The target was an AlpA family transcriptional regulator from Micromonospora, possibly just one domain of it: MSEQGRPAEPEWTTEQVLAWLAEQGRKISRDTWHGYVSRGQAPKPARHVGRTPVWDPGAVERWHAAARRTRAS

The starting antibody Fv, numbered sequentially along each chain, was: VH: EVQLQQSGPELVKPGASVKISCKASGYTSPDDVINWVKQSHGKNLEWIGLIEMENGNTRYNQKFKGKATLTVDKSSRTAYMELLSLTSEDSAVYYCARSLLDFYPLNVWGAGTTVTVSS VL: DIQMTQTTSSLSASLGDRVTISCRASQDIELKLHWYQQKPDGTVNLLIFYANLRKSGVPSRFSGSGSGTDYSLTISNLEQEDIATYFCQQSKSFPLTFGGGTKLEIK

This is the structural model for those sequences.
Amino acid sequence: MSEQGRPAEPEWTTEQVLAWLAEQGRKISRDTWHGYVSRGQAPKPARHVGRTPVWDPGAVERWHAAARRTRAS
Amino acid sequence: EVQLQQSGPELVKPGASVKISCKASGYTSPDDVINWVKQSHGKNLEWIGLIEMENGNTRYNQKFKGKATLTVDKSSRTAYMELLSLTSEDSAVYYCARSLLDFYPLNVWGAGTTVTVSS
Amino acid sequence: DIQMTQTTSSLSASLGDRVTISCRASQDIELKLHWYQQKPDGTVNLLIFYANLRKSGVPSRFSGSGSGTDYSLTISNLEQEDIATYFCQQSKSFPLTFGGGTKLEIK
């Protein structure tokens, strides 16, 4: 739940997404991540800072949790 | 997760050498890197260097070249640091710490090994 | 070498307080900044990596912020177990370098 009245969590750069996934045991390359995003297999960027995409942390976390259940089988 | 177990404290004389160990247990990844960090006076942390567990490749802080030698025994999953030509400046606590690859954070630390060089 | 500066060497605060620990790099480190907690017994734990990512298991009262050369660690609702020395560390380039540490005491 995005709680009303709370400041938004800092959005993540690609590099932060990759580092976070690695910490979860899911090391992937930048090219692999970009491929997932372009094919709709990972969350879309929440917005861009200039030309640089950033992601909502919650979306990445939920995506990882869902994908982990599927891939861990 | 991985756990790092370091060898016990060392009391040594100036001019001697010492070899301390860092054994990885609990998990392993071919991308594991063991970093070594010196803490002087309970304060300052200095990165000494790193060794890749899978292949033994090393990288050193220039400050510690000639002082420290890093090796690994892959079969026992143990990294070693040898300190040469000890002086009182080498008295410190030495940590090993694991990272997943070279530039990743040090996400697991050993308990530290105290080296005391008596003058 | 990239110099990391923590200008506050020690800090005293009360339980329940919110404290902020600062860390400055001598050049842009592109969010490659990590925070470690060293307990009085010498135990070292990673808290925050890449400026604002919390390691699994770290309480949400720990948060990181900053970019470029200026970074901060914030501890809200301070607890007794937070007595420790906090170090920042950059991983932009070798050699890896640490700040001088900020010792947090509860008064």

All structures were computer models, and all outcomes were predicted from them rather than measured.

## Round 1

Light Phe49Asn changed a framework residue that lay against target Ala19, Trp20 and Glu23. The variant was predicted to bind far worse than the template, the starting design. No reliable pose emerged; a small polar amide probably could not cover this largely nonpolar helical patch.

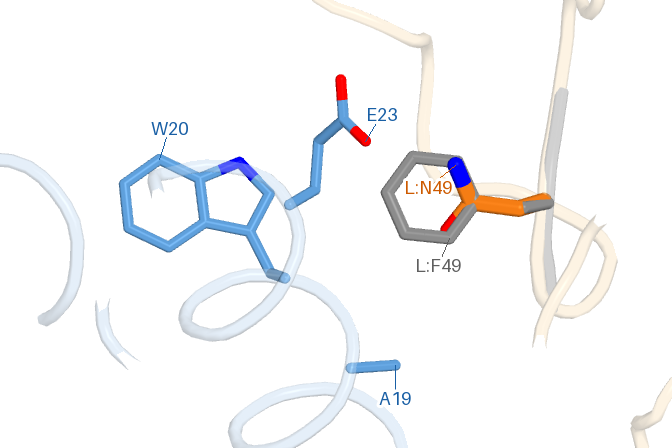
Light Phe49Asn, overlaid on the earlier pose, with the old side chain gray, the new one orange and target Ala19, Trp20 and Glu23 blue. Here and below, any dashes link polar atoms that lie close in one sampled model; the text counts only contacts that most of the models share.

## Round 2

Heavy Tyr104Ser in CDR-H3 came with light Tyr50Thr in CDR-L2. The heavy tyrosine had touched target Ala22, while the light one covered target Glu15, Gln16 and Ala19 and made a backbone hydrogen bond to Gln16. Predicted affinity fell sharply. The pose became uncertain, plausibly through lost aromatic packing, though neither change could be blamed alone.

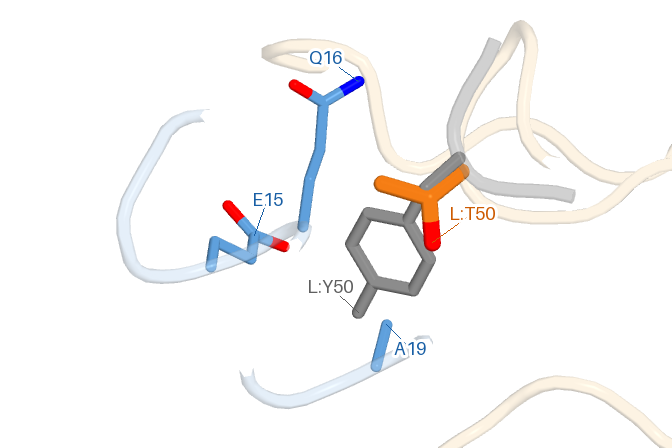
Light Tyr50Thr with target Glu15, Gln16 and Ala19.

## Round 3

Light Leu31Val (CDR-L1) and Ser56Gly (CDR-L2) replaced residues that grazed the target, the first at Thr13 and Gln16, the second at Glu23 and Gln24. Modelled engagement waned greatly. No dependable pose was found, and such faint contacts did not explain the loss.

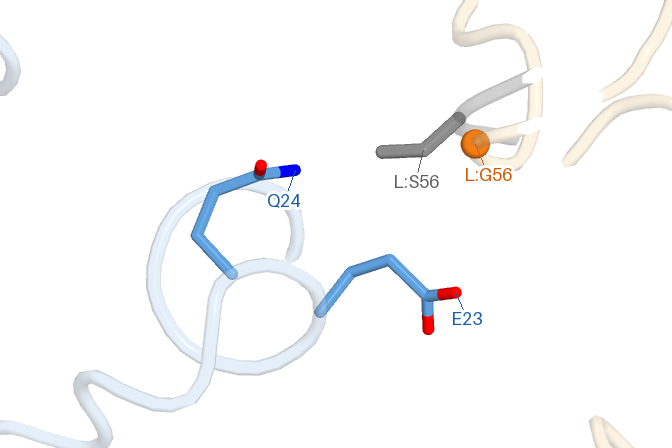
Light Ser56Gly with target Glu23 and Gln24.

## Round 4

Heavy Tyr104Phe removed the hydroxyl from the ring resting on target Ala22. The variant was expected to stick less well than the template. Phenylalanine still met Ala22, so the contacts left the drop unexplained.

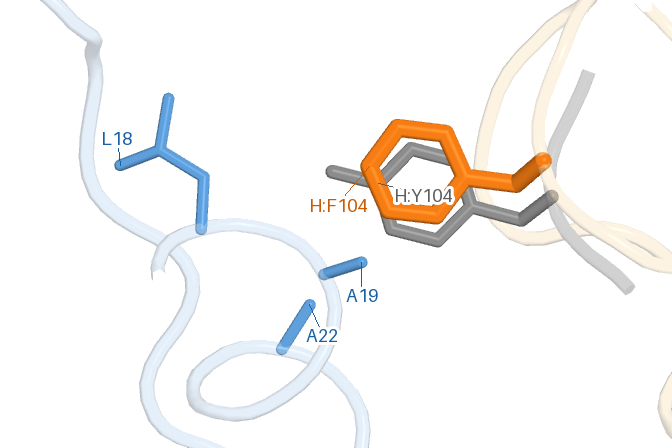
Heavy Tyr104Phe with target Leu18, Ala19 and Ala22.

## Round 5

Heavy Leu101Phe enlarged a CDR-H3 residue that only brushed target Lys27. Predicted affinity was about unchanged. The ring settled against Lys27 and heavy Asn107 gained a hydrogen bond to target Glu23, apparently to little net effect. The template stayed as it was.

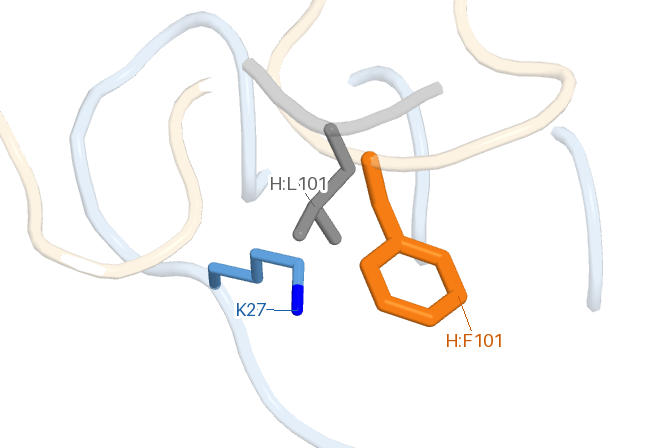
Heavy Leu101Phe with target Lys27.

## Round 6

Heavy Pro30Thr (CDR-H1) and Asp102Gly (CDR-H3) altered two residues without steady target contacts. Computed engagement intensified greatly, and this variant became the template.

Neither new residue made a lasting contact either. However, heavy Leu101 gained a backbone hydrogen bond to target Lys27, and heavy Phe103 now packed against target Ala19 and Ala22. Added loop flexibility may have let these neighbors settle onto the target, but the two changes were not tested separately.

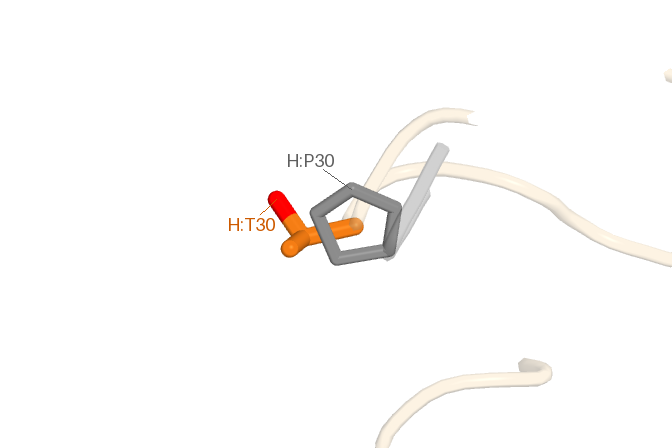
Heavy Pro30Thr, with no target residue near enough to draw.

## Round 7

Light Lys55Glu reversed the charge of a CDR-L2 residue lying against target Glu23. The variant was predicted to hold the target far less well than the template. It had no trustworthy pose, and repulsion between the two glutamates was a likely cause.

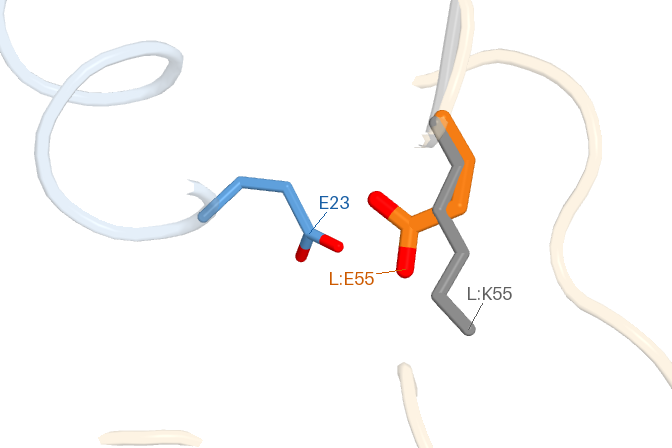
Light Lys55Glu, overlaid on the earlier pose, with target Glu23.

## Round 8

Light Lys32Ala (CDR-L1) and Lys55Ser replaced two lysines, the first forming a salt bridge with target Glu15 and the second touching target Glu23. The pair brought a large predicted loss of affinity. The model gave no settled pose. Removing two positive charges facing an acidic helix probably hurt, though their shares were unknown.

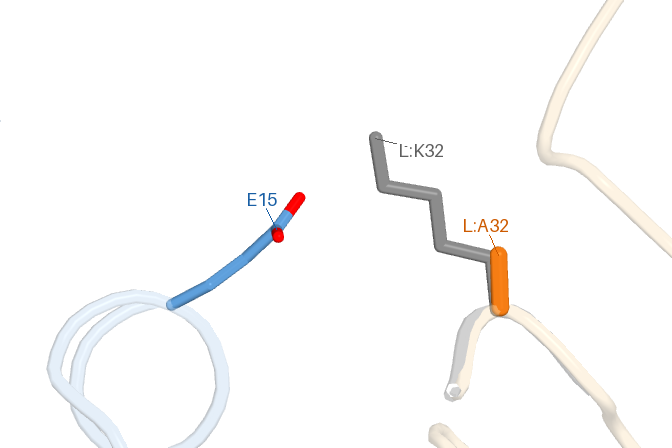
Light Lys32Ala, overlaid on the earlier pose, with target Glu15.

## Round 9

Heavy Pro105Tyr changed a CDR-H3 residue that had no stable contact with the target. Predicted engagement strengthened, and the variant became the template.

The new tyrosine hydrogen-bonded to target Glu23. Light Tyr50 gained a hydrogen bond to target Glu15 and packing against target Gln16, while light Lys55 lost its packing on Glu23. The long side chain probably helped by bringing a donor within reach of the Glu23 carboxylate, though removing proline may also have reshaped the loop.

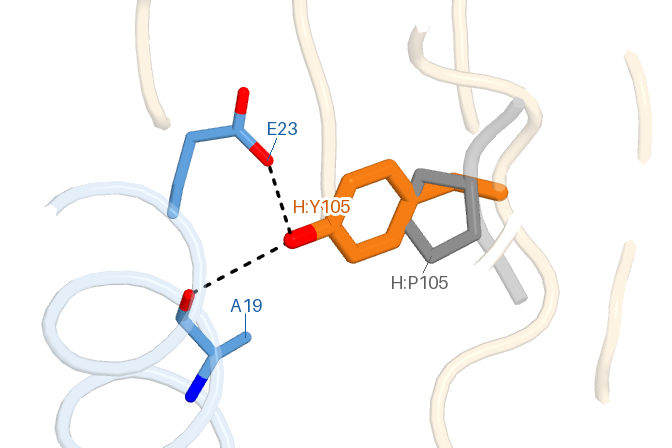
Heavy Pro105Tyr with target Ala19 and Glu23.

## Round 10

Heavy Tyr105Arg and light Lys32Asp replaced the hydrogen-bond partner of target Glu23 and the salt-bridge partner of target Glu15, respectively. The variant was expected to bind far more weakly than the template.

The arginine packed against Glu23 and formed a salt bridge with it, but the aspartate made no steady contact, and light Tyr50 lost its hydrogen bond to Glu15. Placing an acid near Glu15 seemed the likelier cause, although it was not isolated.

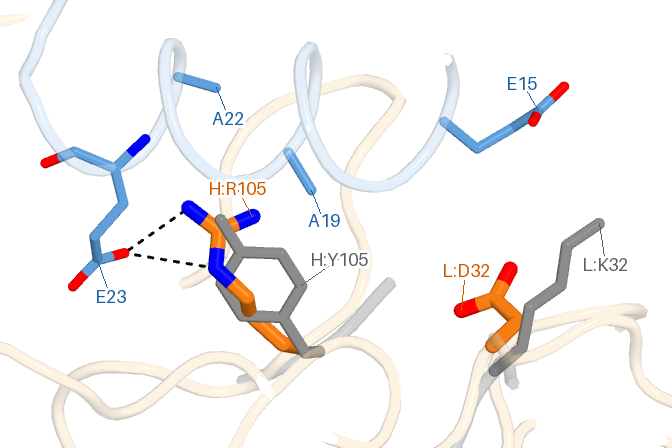
Heavy Tyr105Arg and light Lys32Asp with target Glu15, Ala19, Ala22 and Glu23.

## Round 11

Heavy Glu54Asp shortened a CDR-H2 residue with no regular target contact. Computed affinity hardly moved, and the template was kept. The aspartate also stayed off the target, which probably explained the tolerance.

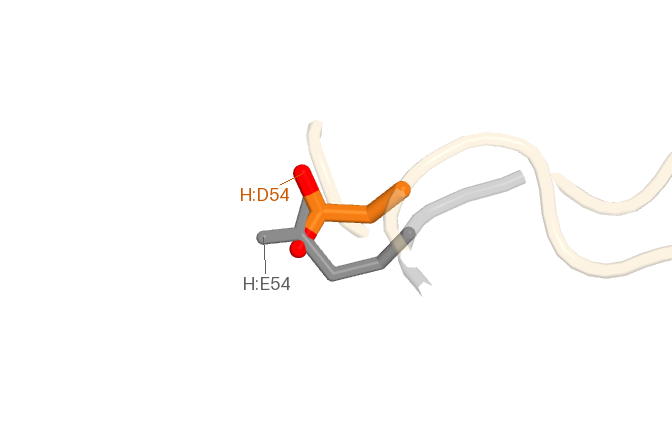
Heavy Glu54Asp, with no target residue close enough to show.

## Round 12

Heavy Asp31Glu lengthened the CDR-H1 residue that packed against target Lys27 and formed a salt bridge with it. Modelled engagement persisted at about the same level, so the template stood. Glutamate kept both interactions, suggesting that the flexible lysine could accommodate either acid.

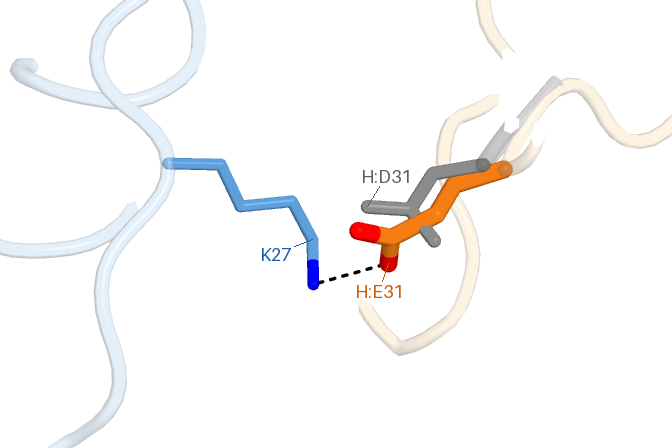
Heavy Asp31Glu with target Lys27.

## Round 13

Light Tyr50Phe altered the ring that covered target Glu15, Gln16 and Ala19, with a hydrogen bond to Glu15 and a backbone one to Gln16. The variant was predicted to stick about as well as the template and was not adopted. Only the hydrogen bond to Glu15 disappeared, so the ring apparently mattered more than its hydroxyl.

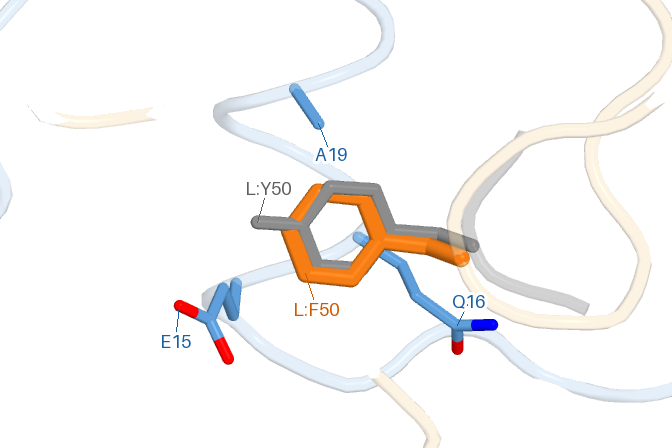
Light Tyr50Phe with target Glu15, Gln16 and Ala19.

## Round 14

Light Phe49Gln put an amide in place of the ring on target Ala19, Trp20 and Glu23. Predicted affinity dropped steeply. Glutamine only skimmed those residues. Together with the asparagine result, this suggested that the patch needed a broad hydrophobic partner.

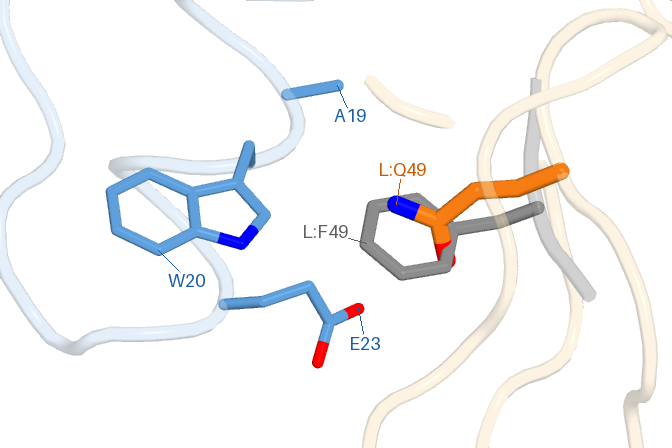
Light Phe49Gln with target Ala19, Trp20 and Glu23.

## Round 15

Light Lys55Arg replaced a lysine that by now only grazed target Glu23. Computed engagement held roughly steady, leaving the template in place. Arginine formed a salt bridge with Glu23, which perhaps added little because heavy Tyr105 already bonded to that carboxylate.

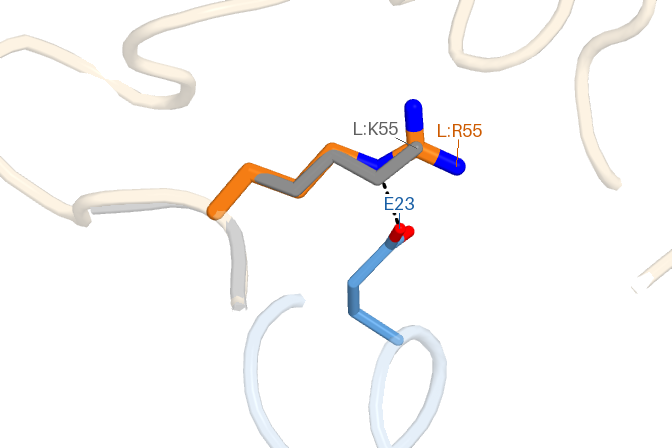
Light Lys55Arg with target Glu23.

## Round 16

Heavy Glu54Asp returned alongside heavy Asn57Asp, at two CDR-H2 positions lacking steady target contacts. The variant was expected to bind much as the template did and was not carried forward. Neither aspartate engaged the target, so the extra charge was probably too remote to matter.

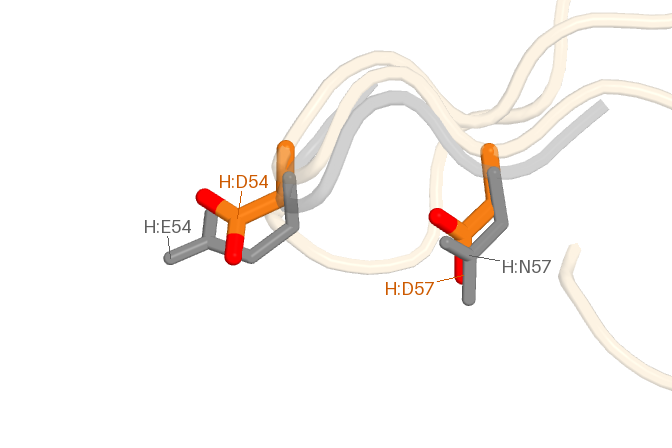
Heavy Glu54Asp and Asn57Asp, with no target residue in drawing range.

## Round 17

Light Lys55Ala trimmed away the side chain that brushed target Glu23. Predicted affinity showed no real change, and the template remained. Alanine made no lasting contact. With heavy Tyr105 present, the positive charge seemed dispensable, which was compatible with glutamate having repelled Glu23 earlier.

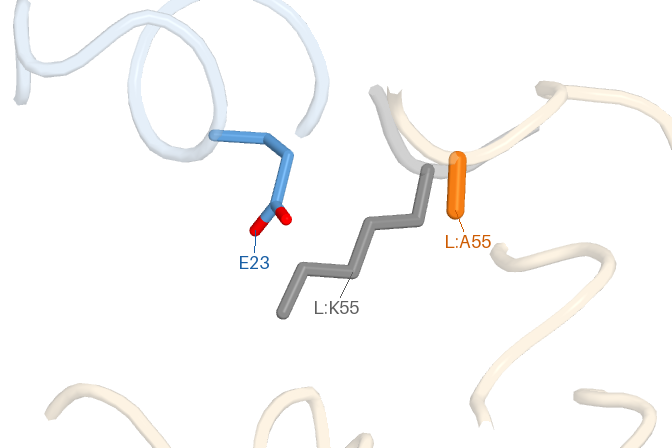
Light Lys55Ala with target Glu23.

## Round 18

Light Leu53Ile changed the branching of a CDR-L2 residue nestled against target Trp12, Gln16 and Trp20. Modelled engagement stayed about the same, and the template was retained. Isoleucine kept all three contacts, probably because it offered similar hydrophobic bulk.

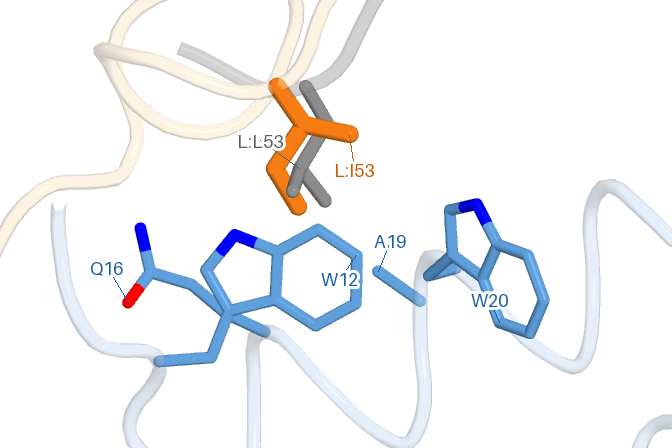
Light Leu53Ile with target Trp12, Gln16, Ala19 and Trp20.

## The final design

The best design was the round 9 template, carrying heavy Pro30Thr, Asp102Gly and Pro105Tyr. It had a confidently modelled interface and was predicted to bind far better than the starting design.

Its sequence was: VH: EVQLQQSGPELVKPGASVKISCKASGYTSTDDVINWVKQSHGKNLEWIGLIEMENGNTRYNQKFKGKATLTVDKSSRTAYMELLSLTSEDSAVYYCARSLLGFYYLNVWGAGTTVTVSS VL: DIQMTQTTSSLSASLGDRVTISCRASQDIELKLHWYQQKPDGTVNLLIFYANLRKSGVPSRFSGSGSGTDYSLTISNLEQEDIATYFCQQSKSFPLTFGGGTKLEIK

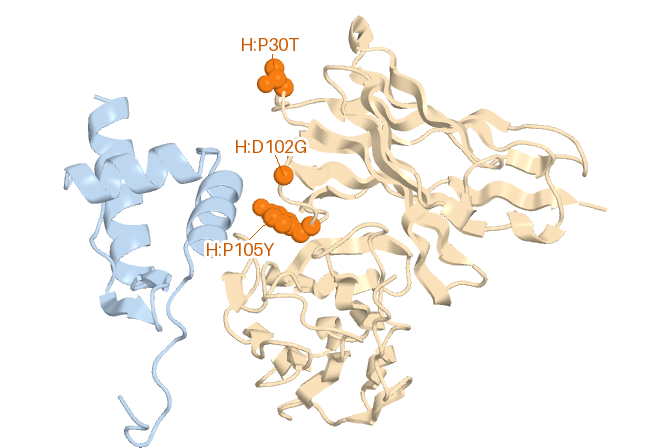
The final complex, with the target pale blue, the binder pale orange and the side chains that differ from the start as orange spheres.

## What the predictions favored

The predictions favored hydrophobic cover along the target helix spanning Glu15 to Glu23. That meant phenylalanine at light 49 over target Ala19 and Trp20, either tyrosine or phenylalanine at light 50, and leucine or isoleucine at light 53 against target Trp12 and Trp20. Heavy Phe103 covered target Leu18, Ala19, Ala22 and Lys27, with heavy Leu100 also on Ala22. Heavy Thr30 and Gly102 were favored as a pair, apparently for their effect on neighboring residues.

Polar partners completed the modelled interface: light Lys32 for target Glu15, either acid at heavy 31 for target Lys27, and hydrogen bonds from heavy Tyr105 and Asn107 to target Glu23. Light Asn52 bonded to target Gln16 and touched target Pro10, though it was never varied.

The predictions argued against amides at light 49, glutamate at light 55 and phenylalanine at heavy 104. From paired changes only, they also disfavored losing light Lys32, shrinking light Tyr50 and heavy Tyr104 together, and combining light Leu31Val with Ser56Gly. Extra contacts alone, as with heavy Phe101 or light Arg55, brought no clear predicted gain.